The target was an outer membrane beta-barrel protein from Xanthocytophaga, or possibly one domain of it. The site spanned several of its strands and their adjoining loops.

Target sequence: MRKKNTLFLAVFTIWAVAGRICYSQTDKGHFMVGGSIGNLSFQNDYFGISFSPTVGYFVIDNLVTGLIPSFEYDSFKLPNGNKTKSTSLGVGPFVRYYFGEGKLKPLLNASFLYYKNTTKPGYSPVDPNDPVLEKDHIIKQSYKFIQAGGGVAYFLSKSIAVEGIVNYGHYMDYNILGSDKSNEVNISLGFQIFLGK

The starting design was a 76-residue minibinder with an N-terminal loop and three helices: MDFSLNKNYYDRRGYQVNYSAAKYYIDEYKKNKDLSESDLKSIRKILSEAKEFTDKFKKSGGDGEEFEKLYDKYFQ

This is the structural model for those sequences.
């Protein structure tokens, strides 16, 4: 019993030490610059994509913080043949922690973004002289978004990693978004460049 | 041919954007104080055009109750 536990602990200890020797790309003082594409969808009645550049700095080993500018475009085909189009621009802080010592690094991610949305509805009037629907209405809204999740980064080199991240997110202004359960799962794929010594 | 990296996100986003747009126009009609029969027909048309996105969202496990309340109000 004790010999098996001691061997198991020893194996974990050796693995942890050996892993720390391999790479230092997430060490304190490194910058992280990259971007991701999320939630790409191309369907008969819906097109959507998000794009999020990322700039970060490792304030301690494995812990990066920085800013994420974000852009999202959605297009929804209505039964009338027109499209409702939505564009969101956001920016906010993030924090991320990398685990492991090898080329494959699990990570945890959290971010808080402030978005400005512009929507152009595609609705048609019943009456062609309808003064409400004849107006060129561009709906402008602002909302806050918080998300947290995890993923994996795969280092193609000492300086470059590709990543896949799944986040659980929440919109803080339910009245604009029409659901008290404004929760979502986001999937993103991207790359990061790690700069520094 | 359909492709989606995240269908649940798409179903939720469709609901959110189209509910918000439908509600915006309904609120614009209500600024005229009293709703005419033409206004009511337009509101019902907008809600009918937007309902598909609520139905898709509900099929993926979403809560479309705010749209359903709005829909039921004008189709009573």
């Amino acid at each position: 019993m004790r010999k098996k536990n001691t061997l198991f602990l020893a194996v974990f200890t050796i693995w942890a030490v050996a892993g720390r020797i391999c790479y230092s790309q997430t060490d304190k003082g490194h910058f992280m610059v990259g971007g991701s594409i999320g939630n790409l969808s191309f369907q008969n009645d819906y097109f959507g994509i998000s794009f999020s550049p990322t700039v970060g700095y490792f304030v301690i080993d494995n812990l990066v913080t920085g800013l994420i500018p974000s852009f999202e475009y959605d297009s929804f085909k209505l039964p009338n043949g027109n499209k409702t189009k939505s564009t969101s621009l956001g920016v906010g802080p993030f924090v991320r922690y990398y685990f492991g010592e090898g080329k494959l690094k699990p990570l945890l991610n959290a971010s808080f973004l402030y978005y400005k949305n512009t929507t152009k509805p595609g609705y048609s009037p019943v009456d062609p002289n309808d003064p409400v629907l004849e107006k060129d209405h561009i709906i402008k809204q602002s909302y806050k978004f918080i998300q947290a999740g995890g993923g994996v980064a795969y280092f193609l080199s000492k300086s470059i990693a590709v990543e896949g991240i799944v986040n659980y997110g929440h919109y803080m202004d339910y009245n604009i978004l029409g659901s008290d359960k404004s929760n979502e799962v986001n999937i993103s794929l991207g790359f990061q460049i790690f700069l520094g010594k | 041919m359909d492709f989606s990296l995240n269908k649940n996100y798409y179903d939720r986003r469709g609901y959110q954007v189209n509910y918000s747009a439908a509600k915006y126009y309904i609120d614009e009609y209500k600024k005229n104080k009293d709703l005419s029969e033409s206004d009511l027909k337009s509101i019902r048309k907008i809600l009918s055009e937007a309902k598909e996105f609520t139905d898709k969202f509900k099929k993926s496990g979403g809560d479309g109750e705010e749209f359903e309340k709005l829909y039921d109000k004008y189709f009573q």

All structures and binding changes described here were predicted by computation, and none was measured. Each design was made from the working design, the best one so far, and compared with it.

Y15E made predicted binding much weaker and was discarded. Tyr15, in the binder's first helix, had rested against target Gly178 and hydrogen-bonded to its backbone, whereas glutamate found no stable partner. A carboxylate can neither donate that kind of bond nor offer a flat ring, which may explain the loss.

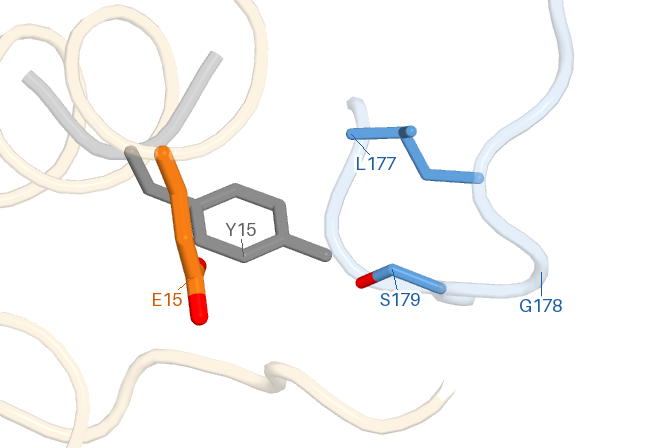
Y15E beside target Leu177, Gly178 and Ser179, with the old side chain in gray, the new one in orange and target residues in blue. The close-ups each come from a single predicted structure, whose polar contacts are dashed; a bond that most other predictions lack is treated as absent in the text.

With K56Y, predicted affinity decreased, so the lysine stayed. From the second helix it had formed a salt bridge with target Asp45, while tyrosine made no lasting contact. The positive charge probably mattered, especially as the binder's Glu52 lay near the same aspartate.

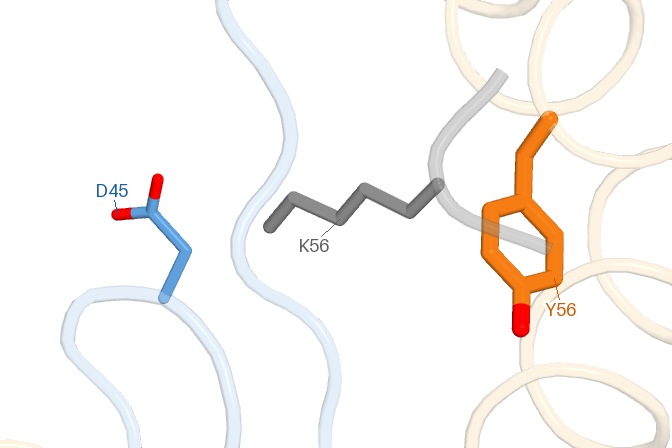
K56Y and target Asp45.

F3M and Y10S together left computed binding about the same and were not kept. In the N-terminal loop, methionine preserved the backbone hydrogen bond with target Phe42 but lost the contact with Leu40. In the first helix, serine still touched target Tyr46 and added a hydrogen bond to Gln43. Their separate effects could not be resolved.

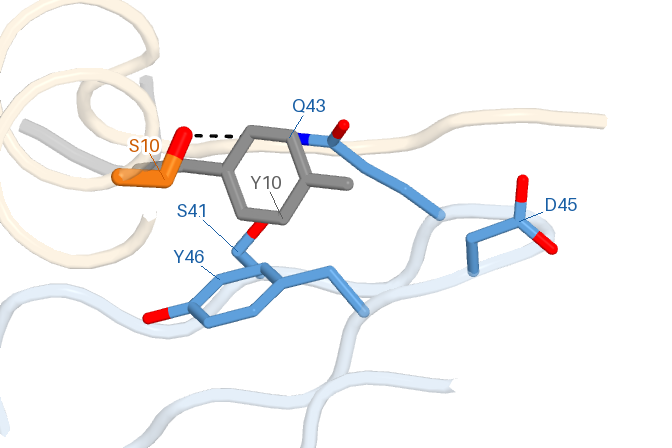
Y10S with target Ser41, Gln43, Asp45 and Tyr46.

K41L was predicted to bind about as well as the working design, which stood. Both side chains met target Val126 from the second helix, suggesting that this contact needed only an aliphatic surface.

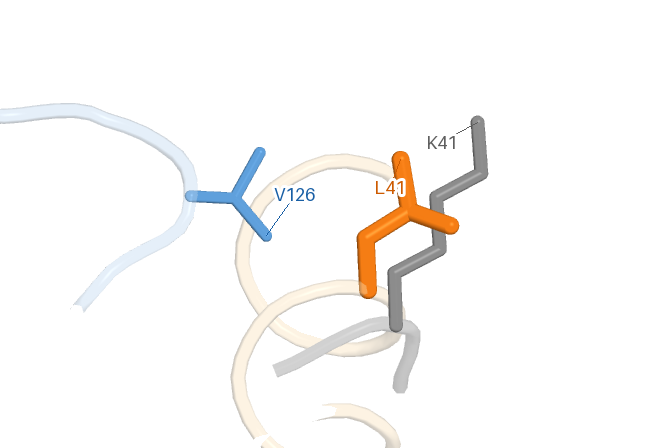
K41L next to target Val126.

L5F made little difference to predicted affinity and was set aside. This binder loop residue held its backbone hydrogen bond with target Leu40 and its contact with Ile187, while exchanging Asn39 for Leu189. The larger side chain seemed to shift the packing without improving it.

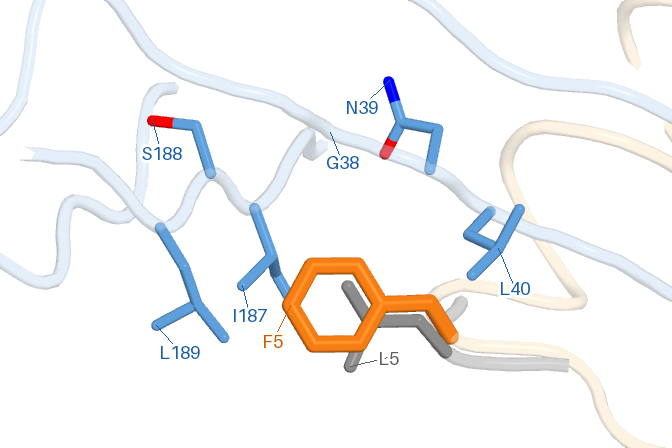
L5F among target Asn39, Leu40, Ile187 and Leu189.

F53V performed on a par with the working design in silico and was not adopted. The phenylalanine, in the second helix, had lain against target Phe76 and Leu78, whereas valine only grazed Tyr46. The contacts did not explain why losing this hydrophobic packing cost so little.

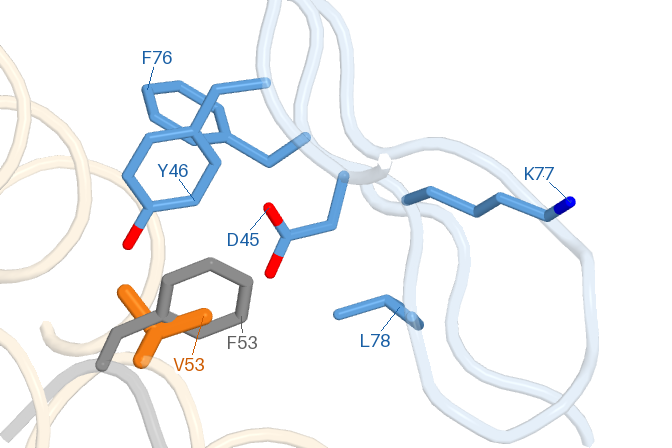
F53V near target Tyr46, Phe76 and Leu78.

After N6W, predicted binding was essentially unchanged, and the asparagine was retained. In the binder's loop, tryptophan gave up hydrogen bonds to target Asn39 and the Val185 backbone and leaned on Val185 and Ile187. Nonpolar contact may have offset the lost polar bonds.

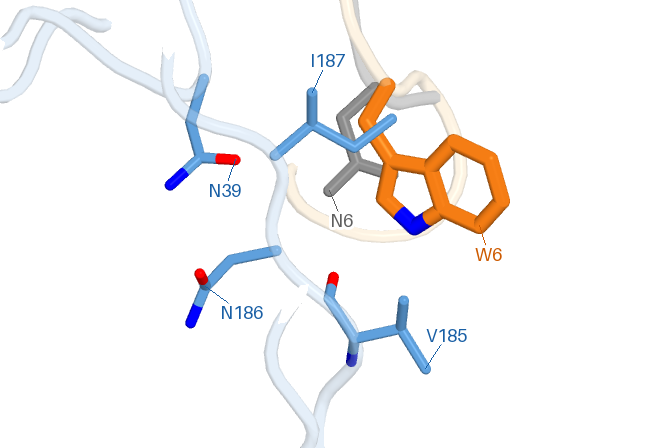
N6W with target Asn39, Val185, Asn186 and Ile187.

Y10E increased predicted affinity and gave the new working design. Like the tyrosine, this first-helix glutamate touched target Tyr46, but it also hydrogen-bonded to Ser41, which lost its bond to the binder's Ser4. A carboxylate plausibly suited this polar stretch of strand. Serine here, alongside F3M, had also gained a hydrogen bond without net benefit, so reach or charge may have counted.

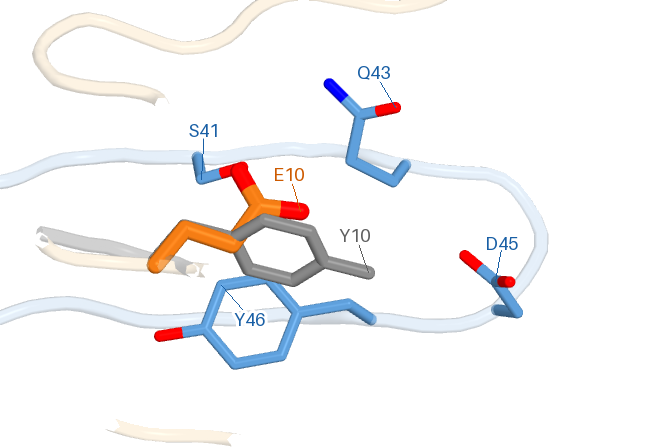
Y10E with target Ser41, Gln43, Asp45 and Tyr46.

With S20A and Y25F added, computed binding went up, and both first-helix mutations were carried forward. Binder residue 20 remained marginal, brushing target Gln141 and Ile176 before and Ile139 and Gln141 afterward. Phenylalanine kept the tyrosine's contacts with target Pro121, Tyr123 and His137, though not those with Val132 and Leu133. Removing hydroxyls near largely nonpolar surfaces may have eased burial, but neither mutation could be credited alone.

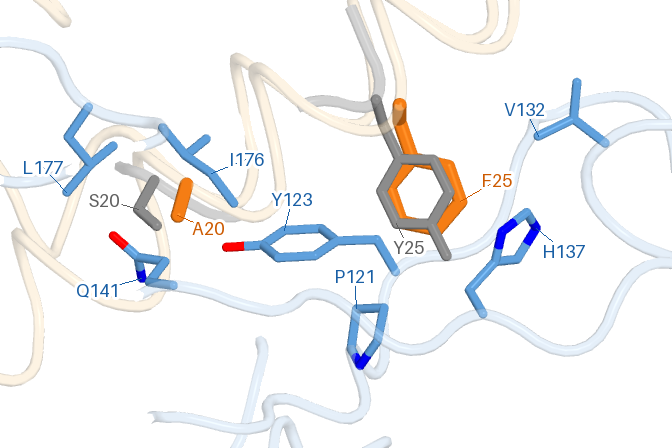
S20A and Y25F with target Pro121, Tyr123, Val132, His137, Gln141 and Ile176.

F3L left predicted affinity about where it was and was not taken up. Leucine reproduced the binder loop's contacts with target Leu40 and Phe42 and its main-chain hydrogen bonds to Ser41 and Phe42. An aromatic ring appeared unnecessary here.

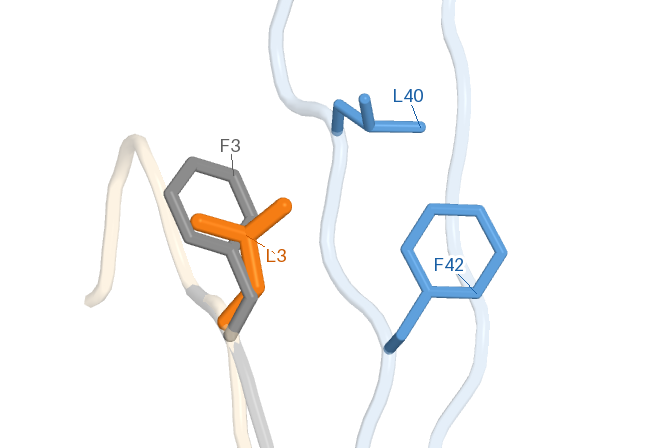
F3L beside target Leu40 and Phe42.

The design combining A20R and E66F was predicted to bind neither better nor worse, and both mutations were dropped. Each replaced a residue that had scarcely reached the target. Arginine hydrogen-bonded to target Asn117 and lay along Gln141 and Ile176, while phenylalanine, in the third helix, met target Asn175, Gly178 and Ser179. The contacts did not reveal why this broader interface brought no gain.

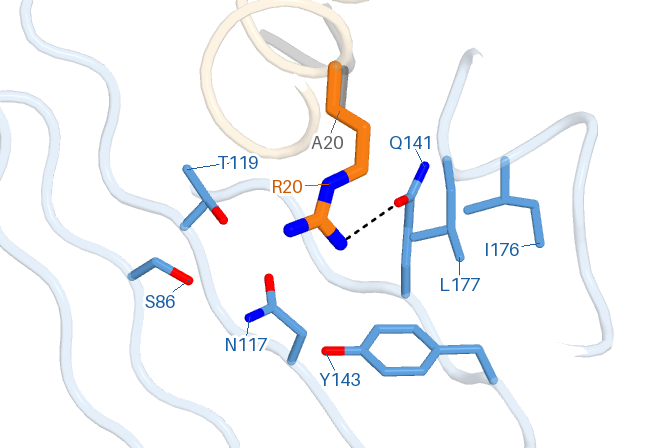
A20R among target Asn117, Gln141 and Ile176.

Computed binding held steady with I46M, so the isoleucine remained. Either side chain in this second-helix position sat against target Tyr123, consistent with a hydrophobic contact tolerant of shape.

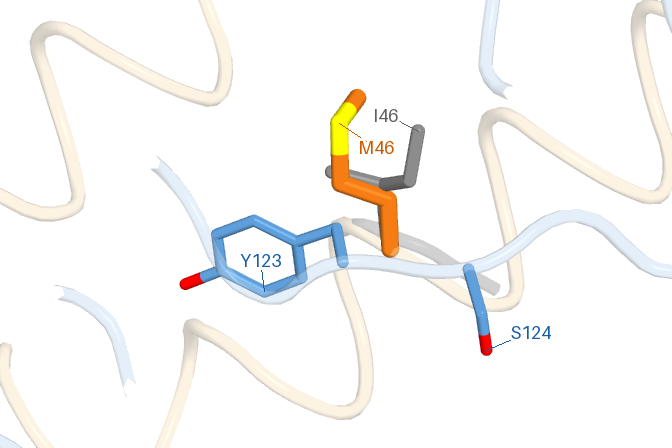
I46M near target Tyr123 and Ser124.

A21Y underperformed by a wide margin in silico and was rejected. The first-helix alanine had nestled against target Tyr123, whereas tyrosine reached to Pro121 and Ile139 instead. In the second helix, binder Ala50 also lost target Tyr123, and binder Lys45 lost its hydrogen bond to the target's Ser124 backbone. The bulky ring probably disturbed the fit of this target loop against both helices.

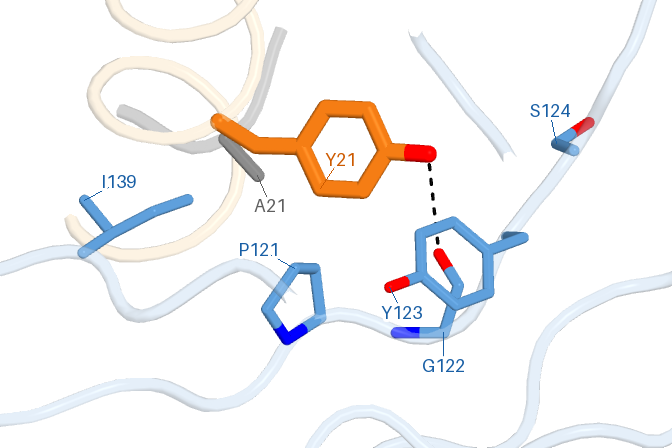
A21Y with target Pro121, Tyr123, Ser124 and Ile139.

Predicted binding became stronger with R13K, which joined the working design. From the first helix, arginine had formed a salt bridge with target Asp74 and a hydrogen bond to Ser86. Lysine bridged both Glu72 and Asp74, touched Phe76 and hydrogen-bonded to Ser88. Its compact ammonium group may have fitted the acidic pair better. However, arginine had made similar contacts in the starting design, and the binder's Asn6 also changed partners, so the cause was uncertain.

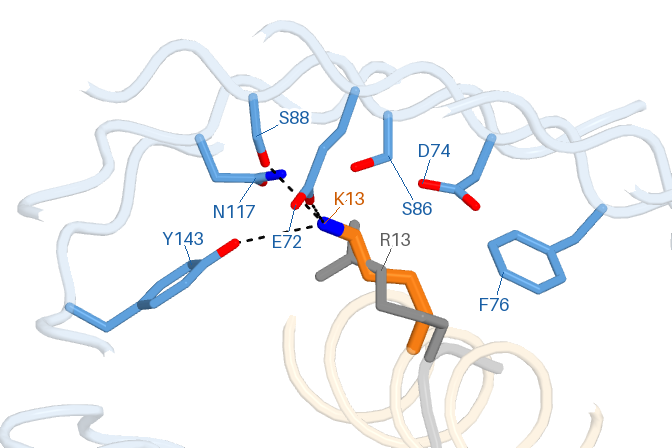
R13K among target Glu72, Asp74, Phe76, Ser86 and Ser88.

S42T had no clear effect on predicted affinity and was left out. Like serine, threonine in this second-helix position touched target Pro125 and hydrogen-bonded to the Val126 backbone, so the extra methyl apparently added little.

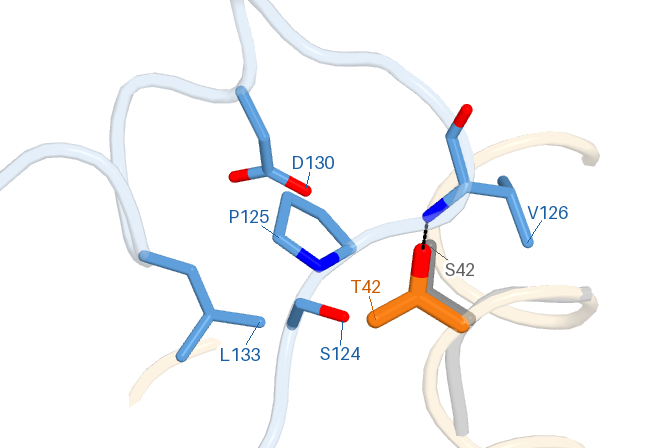
S42T beside target Pro125, Val126 and Leu133.

N8D roughly matched the working design in silico and did not replace it. The first-helix asparagine had only skimmed target Glu184 and Val185, while aspartate pressed against Glu184 and hydrogen-bonded to the Val185 backbone. Repulsion between the carboxylates may have cancelled any benefit.

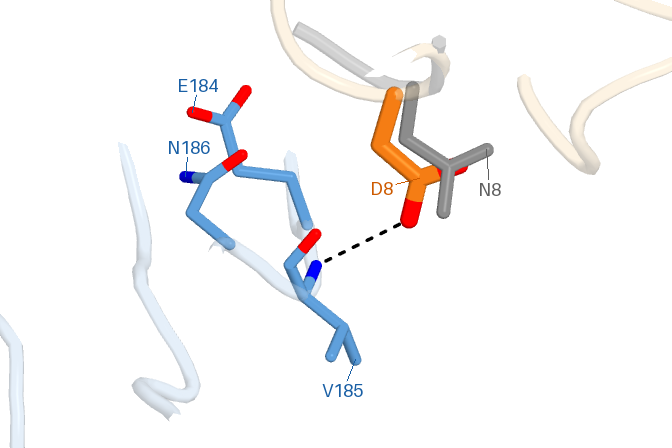
N8D with target Glu184, Val185 and Asn186.

The best design overall carried Y10E, R13K, S20A and Y25F. It was predicted to bind far better than the starting design, and its interface was modelled with confidence.

Final sequence: MDFSLNKNYEDRKGYQVNYAAAKYFIDEYKKNKDLSESDLKSIRKILSEAKEFTDKFKKSGGDGEEFEKLYDKYFQ

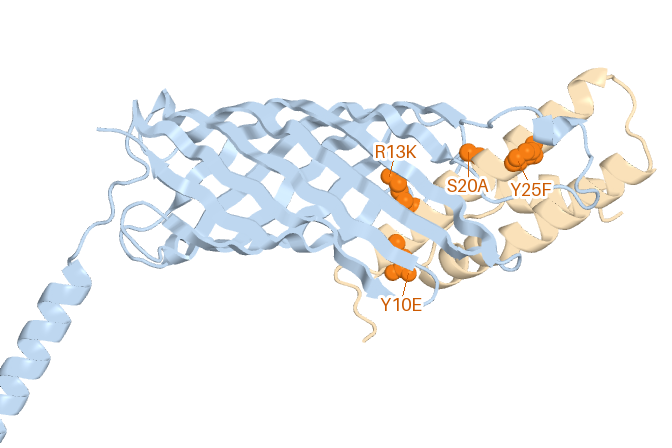
The final complex, with the target in pale blue, the binder in pale orange and the side chains changed from the start as orange spheres.

The predictions favored a binder whose first helix matched the polar face of the target's strands. Lysine suited position 13, opposite target Glu72 and Asp74, and glutamate suited position 10, where it hydrogen-bonded to target Ser41 or, in the final model, Gln43. Farther along, they favored a close nonpolar fit around target Pro121 and Tyr123, with a small alanine at binder position 21 and the jointly introduced Ala20 and Phe25. Tyrosine was preferred to glutamate at position 15, beside target Leu177 and Gly178, and lysine to tyrosine at position 56, opposite target Asp45. The N-terminal loop paired through its backbone with target Leu40 and Phe42 and tolerated varied side chains.

The changes to avoid, by these predictions, were bulk at position 21, an acid at 15 and loss of the positive charge at 56. Larger side chains at 5 or 6, or at 20 and 66 together, brought no increase in predicted affinity.